The starting design is a 74-residue minibinder against an antibiotic biosynthesis monooxygenase from Gammaproteobacteria.

Target sequence: MLTIMATLKVKPEYLSEYLLLAKELTRETFGKRKGCLAYSFLQQRDNPTQFVLYEQWDSQDTLNHHIQWLIEKLGPAKPDGFLPQKLMDMYQDGHVNYYRVME

Starting sequence: QEKEERIRILKELLEEAEQAYYRVFFYVYFKNQREKKKHKKSSHPSANFEIEILHNLGRLIRFLKRRRALLRAQ

Folding the sequences together gives this model.
Amino acid sequence: MLTIMATLKVKPEYLSEYLLLAKELTRETFGKRKGCLAYSFLQQRDNPTQFVLYEQWDSQDTLNHHIQWLIEKLGPAKPDGFLPQKLMDMYQDGHVNYYRVME
Amino acid sequence: QEKEERIRILKELLEEAEQAYYRVFFYVYFKNQREKKKHKKSSHPSANFEIEILHNLGRLIRFLKRRRALLRAQ
Repeated sequence: MLTIMATLKVKPEYLSEYLLLAKELTRETFGKRKGCLAYSFLQQRDNPTQFVLYEQWDSQDTLNHHIQWLIEKLGPAKPDGFLPQKLMDMYQDGHVNYYRVME
Repeated sequence: QEKEERIRILKELLEEAEQAYYRVFFYVYFKNQREKKKHKKSSHPSANFEIEILHNLGRLIRFLKRRRALLRAQ
């Protein structure tokens, strides 16, 4: 099981488009995509361009299939990239961390 | 039994390598965006270092995927 938090800062000029996309991706991913256990965009309450994407996937393979689906939906990644360039262009900054669920 | 163990090892190695790839990719991508915004005042060897890591991780991932495919076909 993969637990991921991507900290993402959206360019102000893309915020309106990003909000619509985030809602669409949530609707089409959570409860729909094979192996998806969690998928939520979290907007910082006092900093509207700052987000965390919280994801859980049952395996790396199911996450990789979801990434391919994103490419089909949103267009190609750059060479050596992995996310649609259309999506990457909306971000001013970002990083990803992986977590273990303590149980 | 040996085949199943090799597949399990490859799965674990792929997961670690892909996670490392994604972390380094985000670091390189946004570091480059910040440097372009600052009008490239330093093309440091450290920037080439992370790009080299990213390329080698990519090669490792492709290699491990090929080995997994070969084992699954046996």

Every structure and outcome here is computed, and none is measured.

The binder's first helix lays Phe25, Phe26, Tyr29 and Phe30 across a target patch formed by Phe82, Met88 and the strand around Gly94. Its second helix adds polar contacts, from His55 to target Asp80 and from Arg68 to target Asp61. Each design edits the parent sequence, the best so far, and replaces it only by ranking higher.

## Design 1

Problem: Binder Tyr29 hydrogen-bonds to target Gln85 and rests on Met88, while binder Arg68 forms a salt bridge with target Asp61. How does Y29W/R68Y change predicted affinity?

Solution: Predicted affinity falls. Trp29 touches target Lys78, Gln85 and Met88 without the hydrogen bond, and Tyr68 finds no lasting partner. The lost salt bridge may contribute.

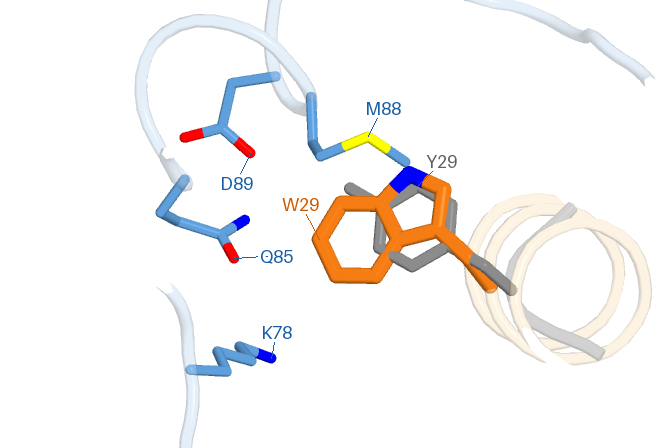
Y29W beside target Lys78, Gln85 and Met88, with the old side chain gray, the new one orange and target residues blue. In every panel, a dashed line is a polar contact in that particular model; the text follows the consensus of the predictions, so the two can differ.

## Design 2

Problem: Binder Arg23 lies against target Tyr98, and binder Arg34 pairs with target Asp93. Does R23V/R34G reduce binding?

Solution: No, predicted binding holds, and the parent sequence stays. Val23 still meets target Tyr98, while Gly34 gives up the salt bridge, which seems dispensable here.

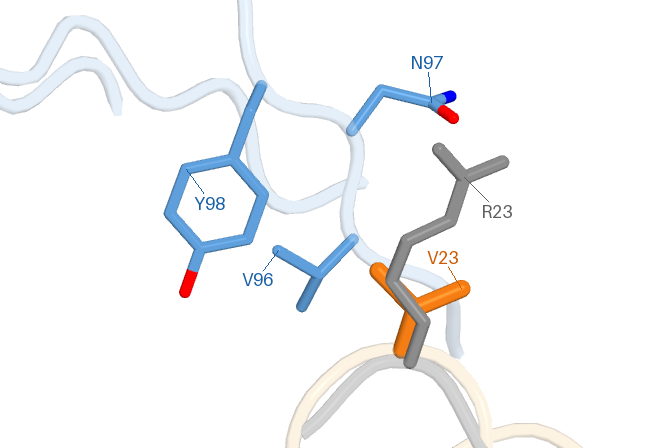
R23V beside target Val96, Asn97 and Tyr98.

## Design 3

Problem: Binder Phe26 nestles against target Phe82, Gly94 and His95. Would you say the F26H variant binds more tightly or more loosely than the parent sequence?

Solution: Far more loosely, by prediction, and no reliable bound arrangement emerges. The smaller, more polar histidine probably suits this hydrophobic patch poorly.

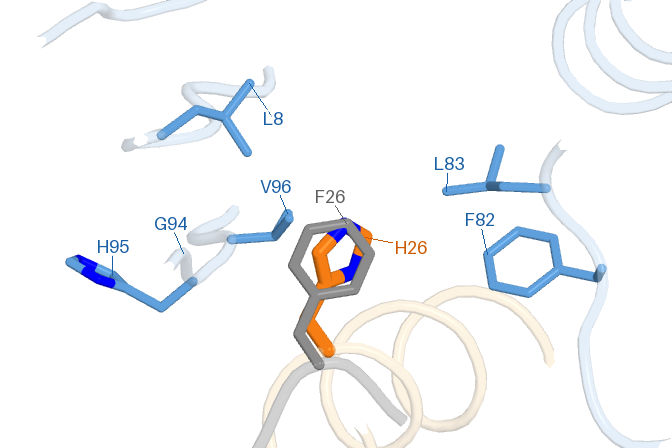
F26H beside target Phe82, Gly94 and His95.

## Design 4

Problem: Binder Phe26 touches target Phe82, binder Tyr29 meets target Gln85 and Met88, and binder Phe30 covers target Met88 and Tyr91 through Gly94. Is binding better after F26Y/Y29L/F30L, or not?

Solution: It is predicted to be much worse, with no dependable placement. Burying a hydroxyl or trading flat rings for leucines could each spoil the fit.

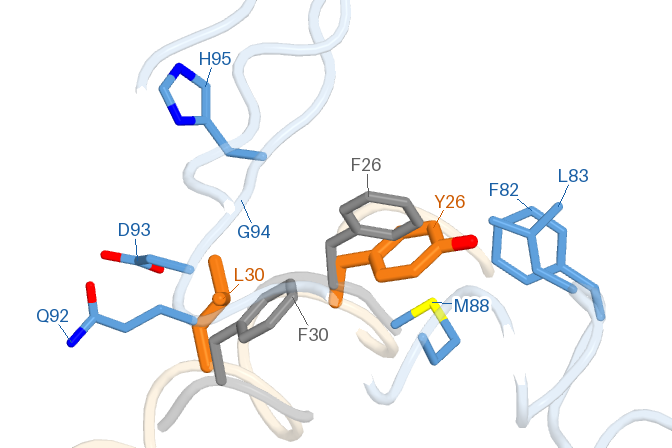
F26Y/F30L overlaid on the parent's pose, near target Phe82, Met88 and Gly94.

## Design 5

Problem: Binder Tyr29 and Phe30 share target Met88, while binder Arg72 only grazes target Asp61. What effect does Y29E/F30H/R72Y have on affinity?

Solution: Computed affinity decreases sharply, and the binder's position becomes uncertain. Charged and polar groups are probably poor partners for the methionine, though no edit is tested alone.

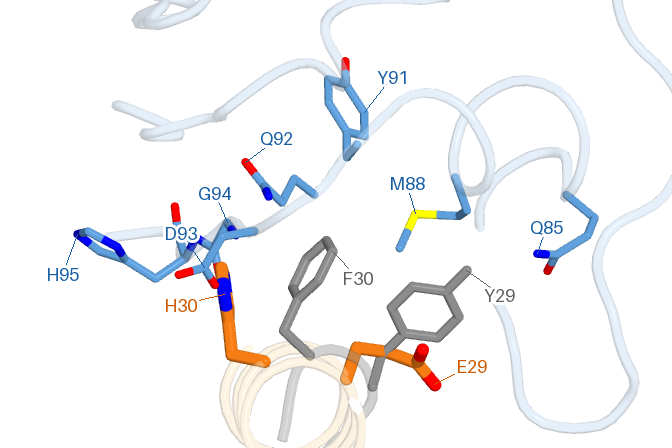
Y29E/F30H overlaid on the parent's pose, near target Gln85, Met88 and Tyr91.

## Design 6

Problem: Binder Arg23 leans on target Tyr98, while binder Lys65 has no consistent partner. How does R23K/K65Y change predicted affinity?

Solution: Predicted affinity rises, and both edits enter the parent sequence. Lys23 keeps the contact with target Tyr98, and Tyr65 hydrogen-bonds to target Asn64. This new anchor on the second helix may outweigh some lost contact with target Gln60.

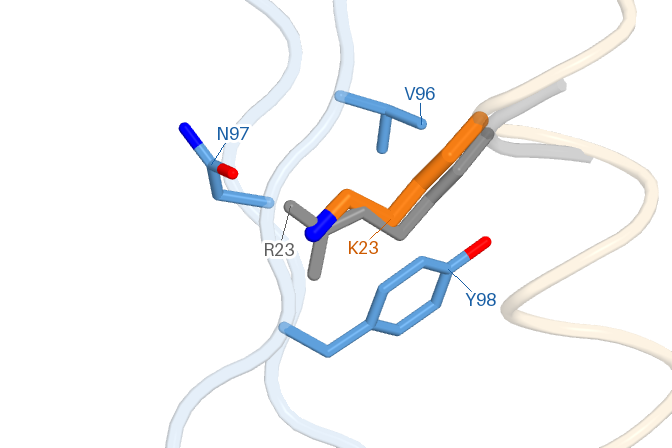
R23K beside target Val96, Asn97 and Tyr98.

## Design 7

Problem: Binder Gln19 touches target Tyr98, binder Tyr21 hydrogen-bonds to the backbone of target Asp80, and binder Phe30 covers the target's Met88 patch. Does Q19I/Y21L/F30Y reduce binding?

Solution: Yes, predicted binding drops greatly. Ile19 keeps its contact, and Tyr30 even adds a hydrogen bond to the backbone of target Met88. However, Leu21 disengages and binder Tyr65 loses its bond, so the gain may come at the expense of the wider fit.

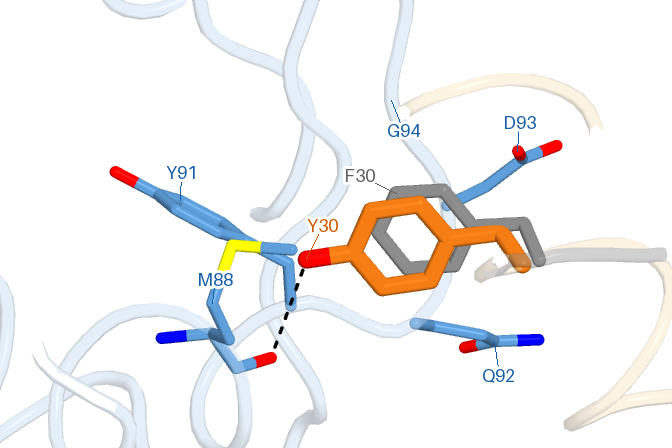
F30Y beside target Met88 and Tyr91 through Gly94.

## Design 8

Problem: Binder Lys23 rests on target Tyr98, and binder Tyr65 bonds to target Asn64. Would you expect K23A/Y65F to bind more tightly or more loosely?

Solution: Much more loosely, in the model. Ala23 only brushes target Val96, and Phe65, lacking the hydroxyl, loses hold of the target. Both reach at 23 and hydrogen bonding at 65 may matter.

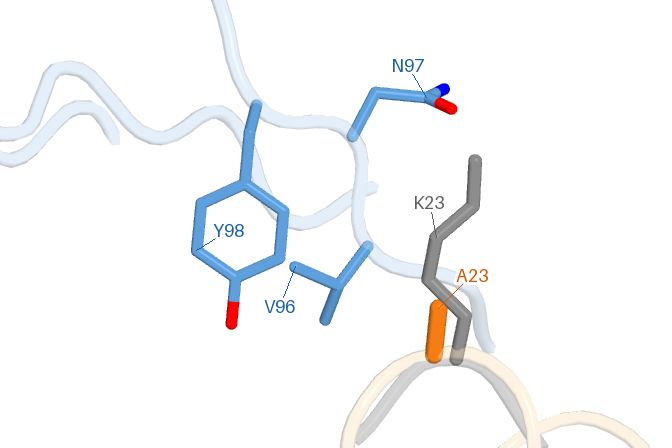
K23A beside target Val96, Asn97 and Tyr98.

## Design 9

Problem: Binder Glu18 touches target Gln60, binder Tyr21 bonds to target Asp80, and binder Phe30 sits between target Met88 and the strand. Is binding better after E18W/Y21K/F30W, or not?

Solution: No, the prediction is far worse. Trp18 meets target Gln60 and Asn64, and Trp30 keeps the same neighbors, but Lys21 makes no stable contact. Binder Phe26 also leaves target Gly94 and His95, perhaps displaced by the bulkier ring nearby.

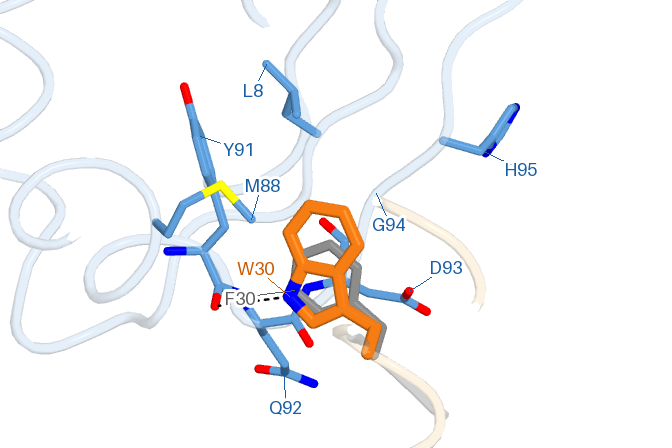
F30W beside target Met88, Tyr91 and Gly94.

## Design 10

Problem: Binder Tyr29 bonds to target Gln85 and, with binder Phe30, flanks target Met88. What effect does Y29V/F30Q have on affinity?

Solution: Predicted affinity decreases steeply, leaving no trustworthy complex to inspect. A short valine and a polar glutamine probably cannot replace the rings' broad nonpolar surface.

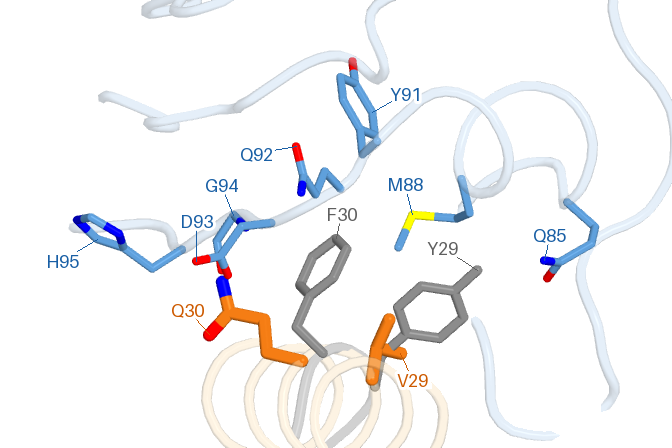
Y29V/F30Q overlaid on the parent's pose, near target Gln85, Met88 and Tyr91.

## Design 11

Problem: Binder Tyr29 contacts target Gln85 and Met88, and binder Arg34 pairs with target Asp93. How does Y29H/R34T change predicted affinity?

Solution: Predicted affinity falls. His29 retains only target Met88, and Thr34 loses the salt bridge. Since Design 2 tolerates losing that bridge, the smaller, more polar ring at 29 is the likelier cause.

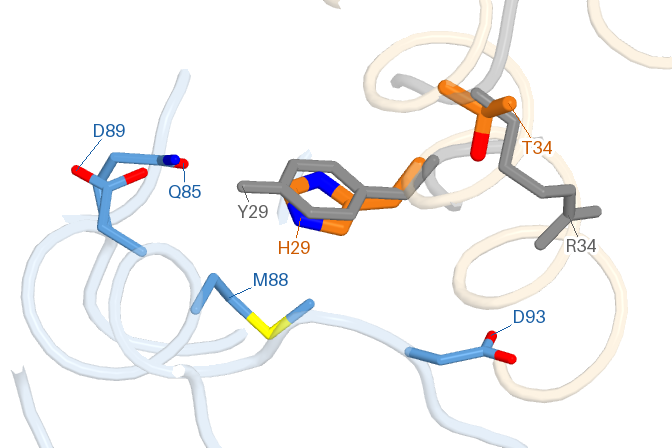
Y29H/R34T beside target Gln85, Met88 and Asp93.

## Design 12

Problem: Binder Gln19 lies against target Tyr98. Does Q19E reduce binding?

Solution: No, it increases predicted binding and is carried forward. Glu19 keeps that contact and adds a hydrogen bond to the backbone of target Tyr98, plausibly because a carboxylate is a strong acceptor. Binder Lys23 also shifts to bond with target Asn97, and binder Tyr22 bonds to target Gln60.

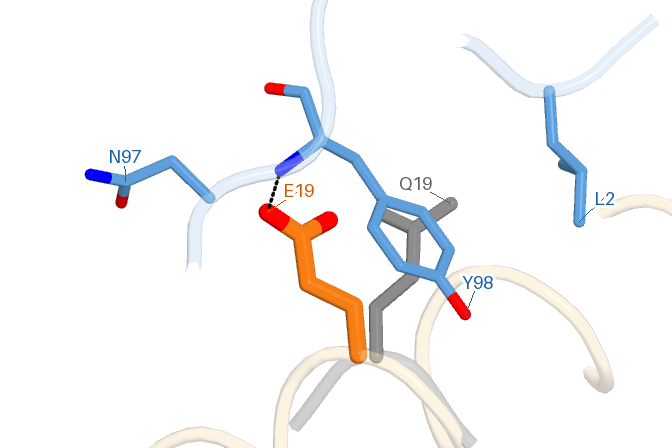
Q19E beside target Leu2, Asn97 and Tyr98.

## Design 13

Problem: Binder Phe26 now touches target Phe82, Met88 and Gly94 through Val96. Would you say F26N binds more tightly or more loosely than the parent sequence?

Solution: Far more loosely, according to the prediction, with no convincing docked position. As with histidine, a smaller polar side chain seems unable to fill this site.

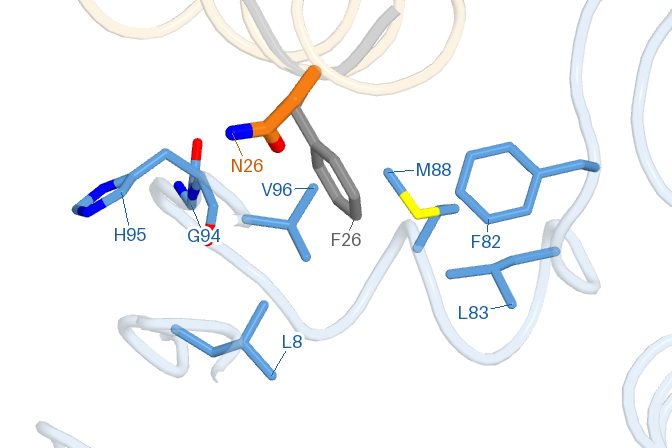
F26N overlaid on the parent's pose, near target Phe82, Met88 and His95.

## Design 14

Problem: Binder Glu18 rests on target Gln60, and binder Arg68 pairs with target Asp61. Is binding better after E18D/R68H, or not?

Solution: It is predicted to be much worse, and the binder cannot be placed reliably. Histidine, shorter and mostly neutral, probably cannot sustain the salt bridge, though aspartate at 18 may also hurt.

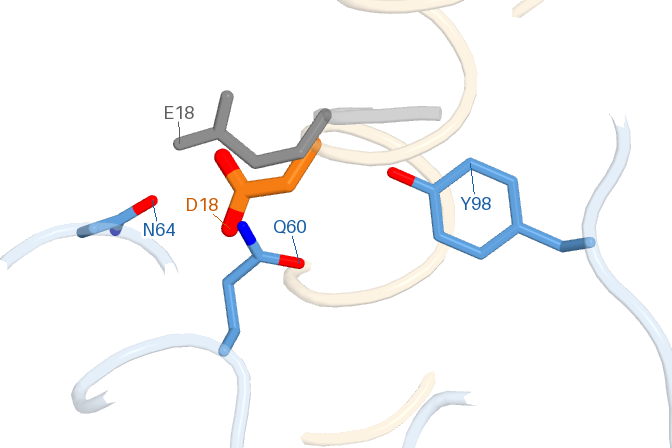
E18D beside target Gln60, Asn64 and Tyr98.

## Design 15

Problem: Binder Tyr29 meets target Gln85 and Met88, while binder Gly58 makes no lasting contact. What effect does Y29F/G58K have on affinity?

Solution: There is no discernible effect on predicted affinity, so the parent sequence stays. Phe29 keeps target Met88 but loses the hydrogen bond. Lys58 forms a salt bridge with target Asp80 and bonds to the backbone of target Pro79. The contacts do not explain why these additions bring no gain.

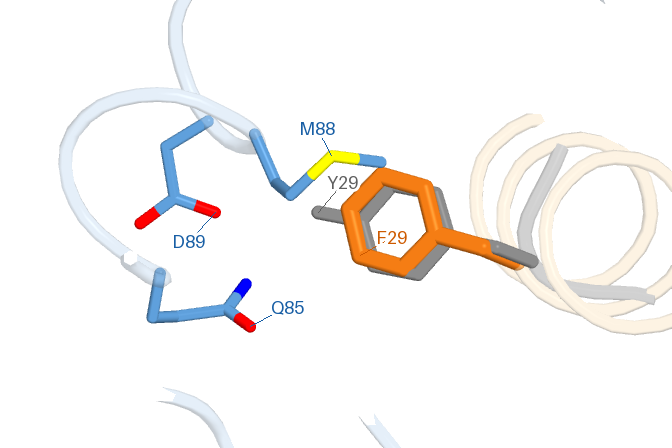
Y29F beside target Gln85, Met88 and Asp89.

## Design 16

Problem: Binder Glu18 touches target Gln60, binder Tyr22 bonds to that residue and lies against target Phe82 and Tyr98, and binder Tyr29 meets target Gln85 and Met88. How does E18N/Y22A/Y29F change predicted affinity?

Solution: Predicted affinity rises, and all three edits are kept. Asn18, Ala22 and Phe29 retain target Gln60, Phe82 and Met88, respectively. Binder Tyr21 now reaches target Phe82 and binder Gln33 bonds to target Lys11 and the Tyr91 backbone, while binder Glu19 loses its backbone bond. Design 15 gains those same contacts without improving, so the benefit may come from position 18 or 22, for reasons the contacts leave unclear.

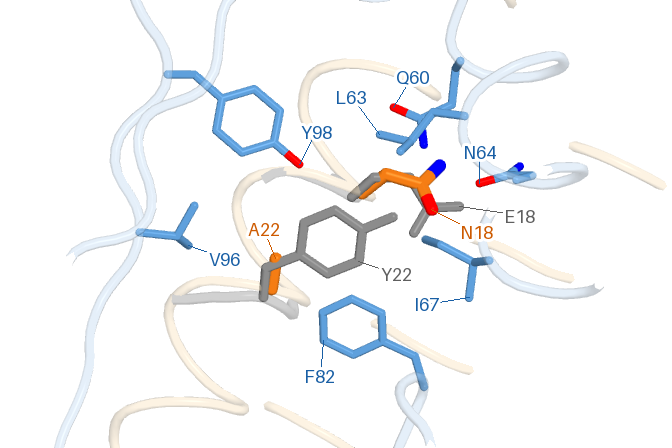
E18N/Y22A beside target Gln60, Asn64, Phe82 and Tyr98.

## What the predictions favor

The best design is Design 16, which carries E18N/Q19E/Y22A/R23K/Y29F/K65Y and is predicted to bind far better than the start, with a confidently modelled interface.

Final sequence: QEKEERIRILKELLEEANEAYAKVFFYVFFKNQREKKKHKKSSHPSANFEIEILHNLGRLIRFLYRRRALLRAQ

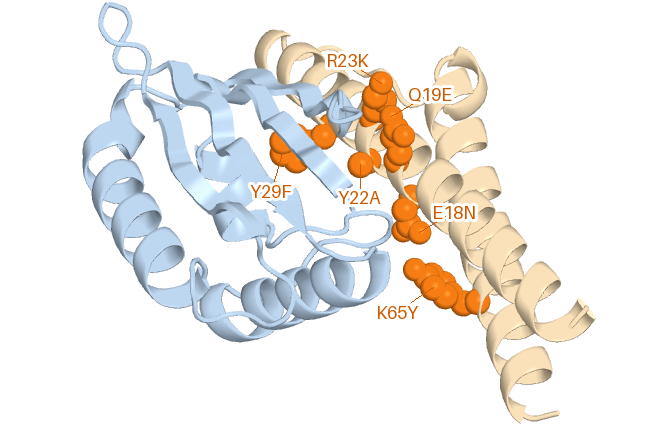
The final complex, with the target pale blue, the binder pale orange and side chains that differ from the start as orange spheres.

The predictions favor an aromatic core, with binder Phe25, Phe26, Phe29 and Phe30 covering target Phe82, Met88 and the neighboring strand. Phe26 has the clearest support, since both single replacements rank far worse. Every design replacing Phe30 does too, though always alongside other edits. Position 29 accepts tyrosine or phenylalanine, so its ring appears to matter more than its hydroxyl.

Around that core, the predictions favor glutamate at binder position 19, near target Tyr98. Combined edits suggest keeping binder Tyr21 for target Asp80, binder Tyr65 for target Asn64, binder Arg68 for target Asp61, and something larger than alanine at 23. Binder Tyr22 and Arg34 appear expendable. The changes to avoid are smaller or more polar residues in the core, larger rings at 30, and the removal of the second helix's anchors at 65 and 68.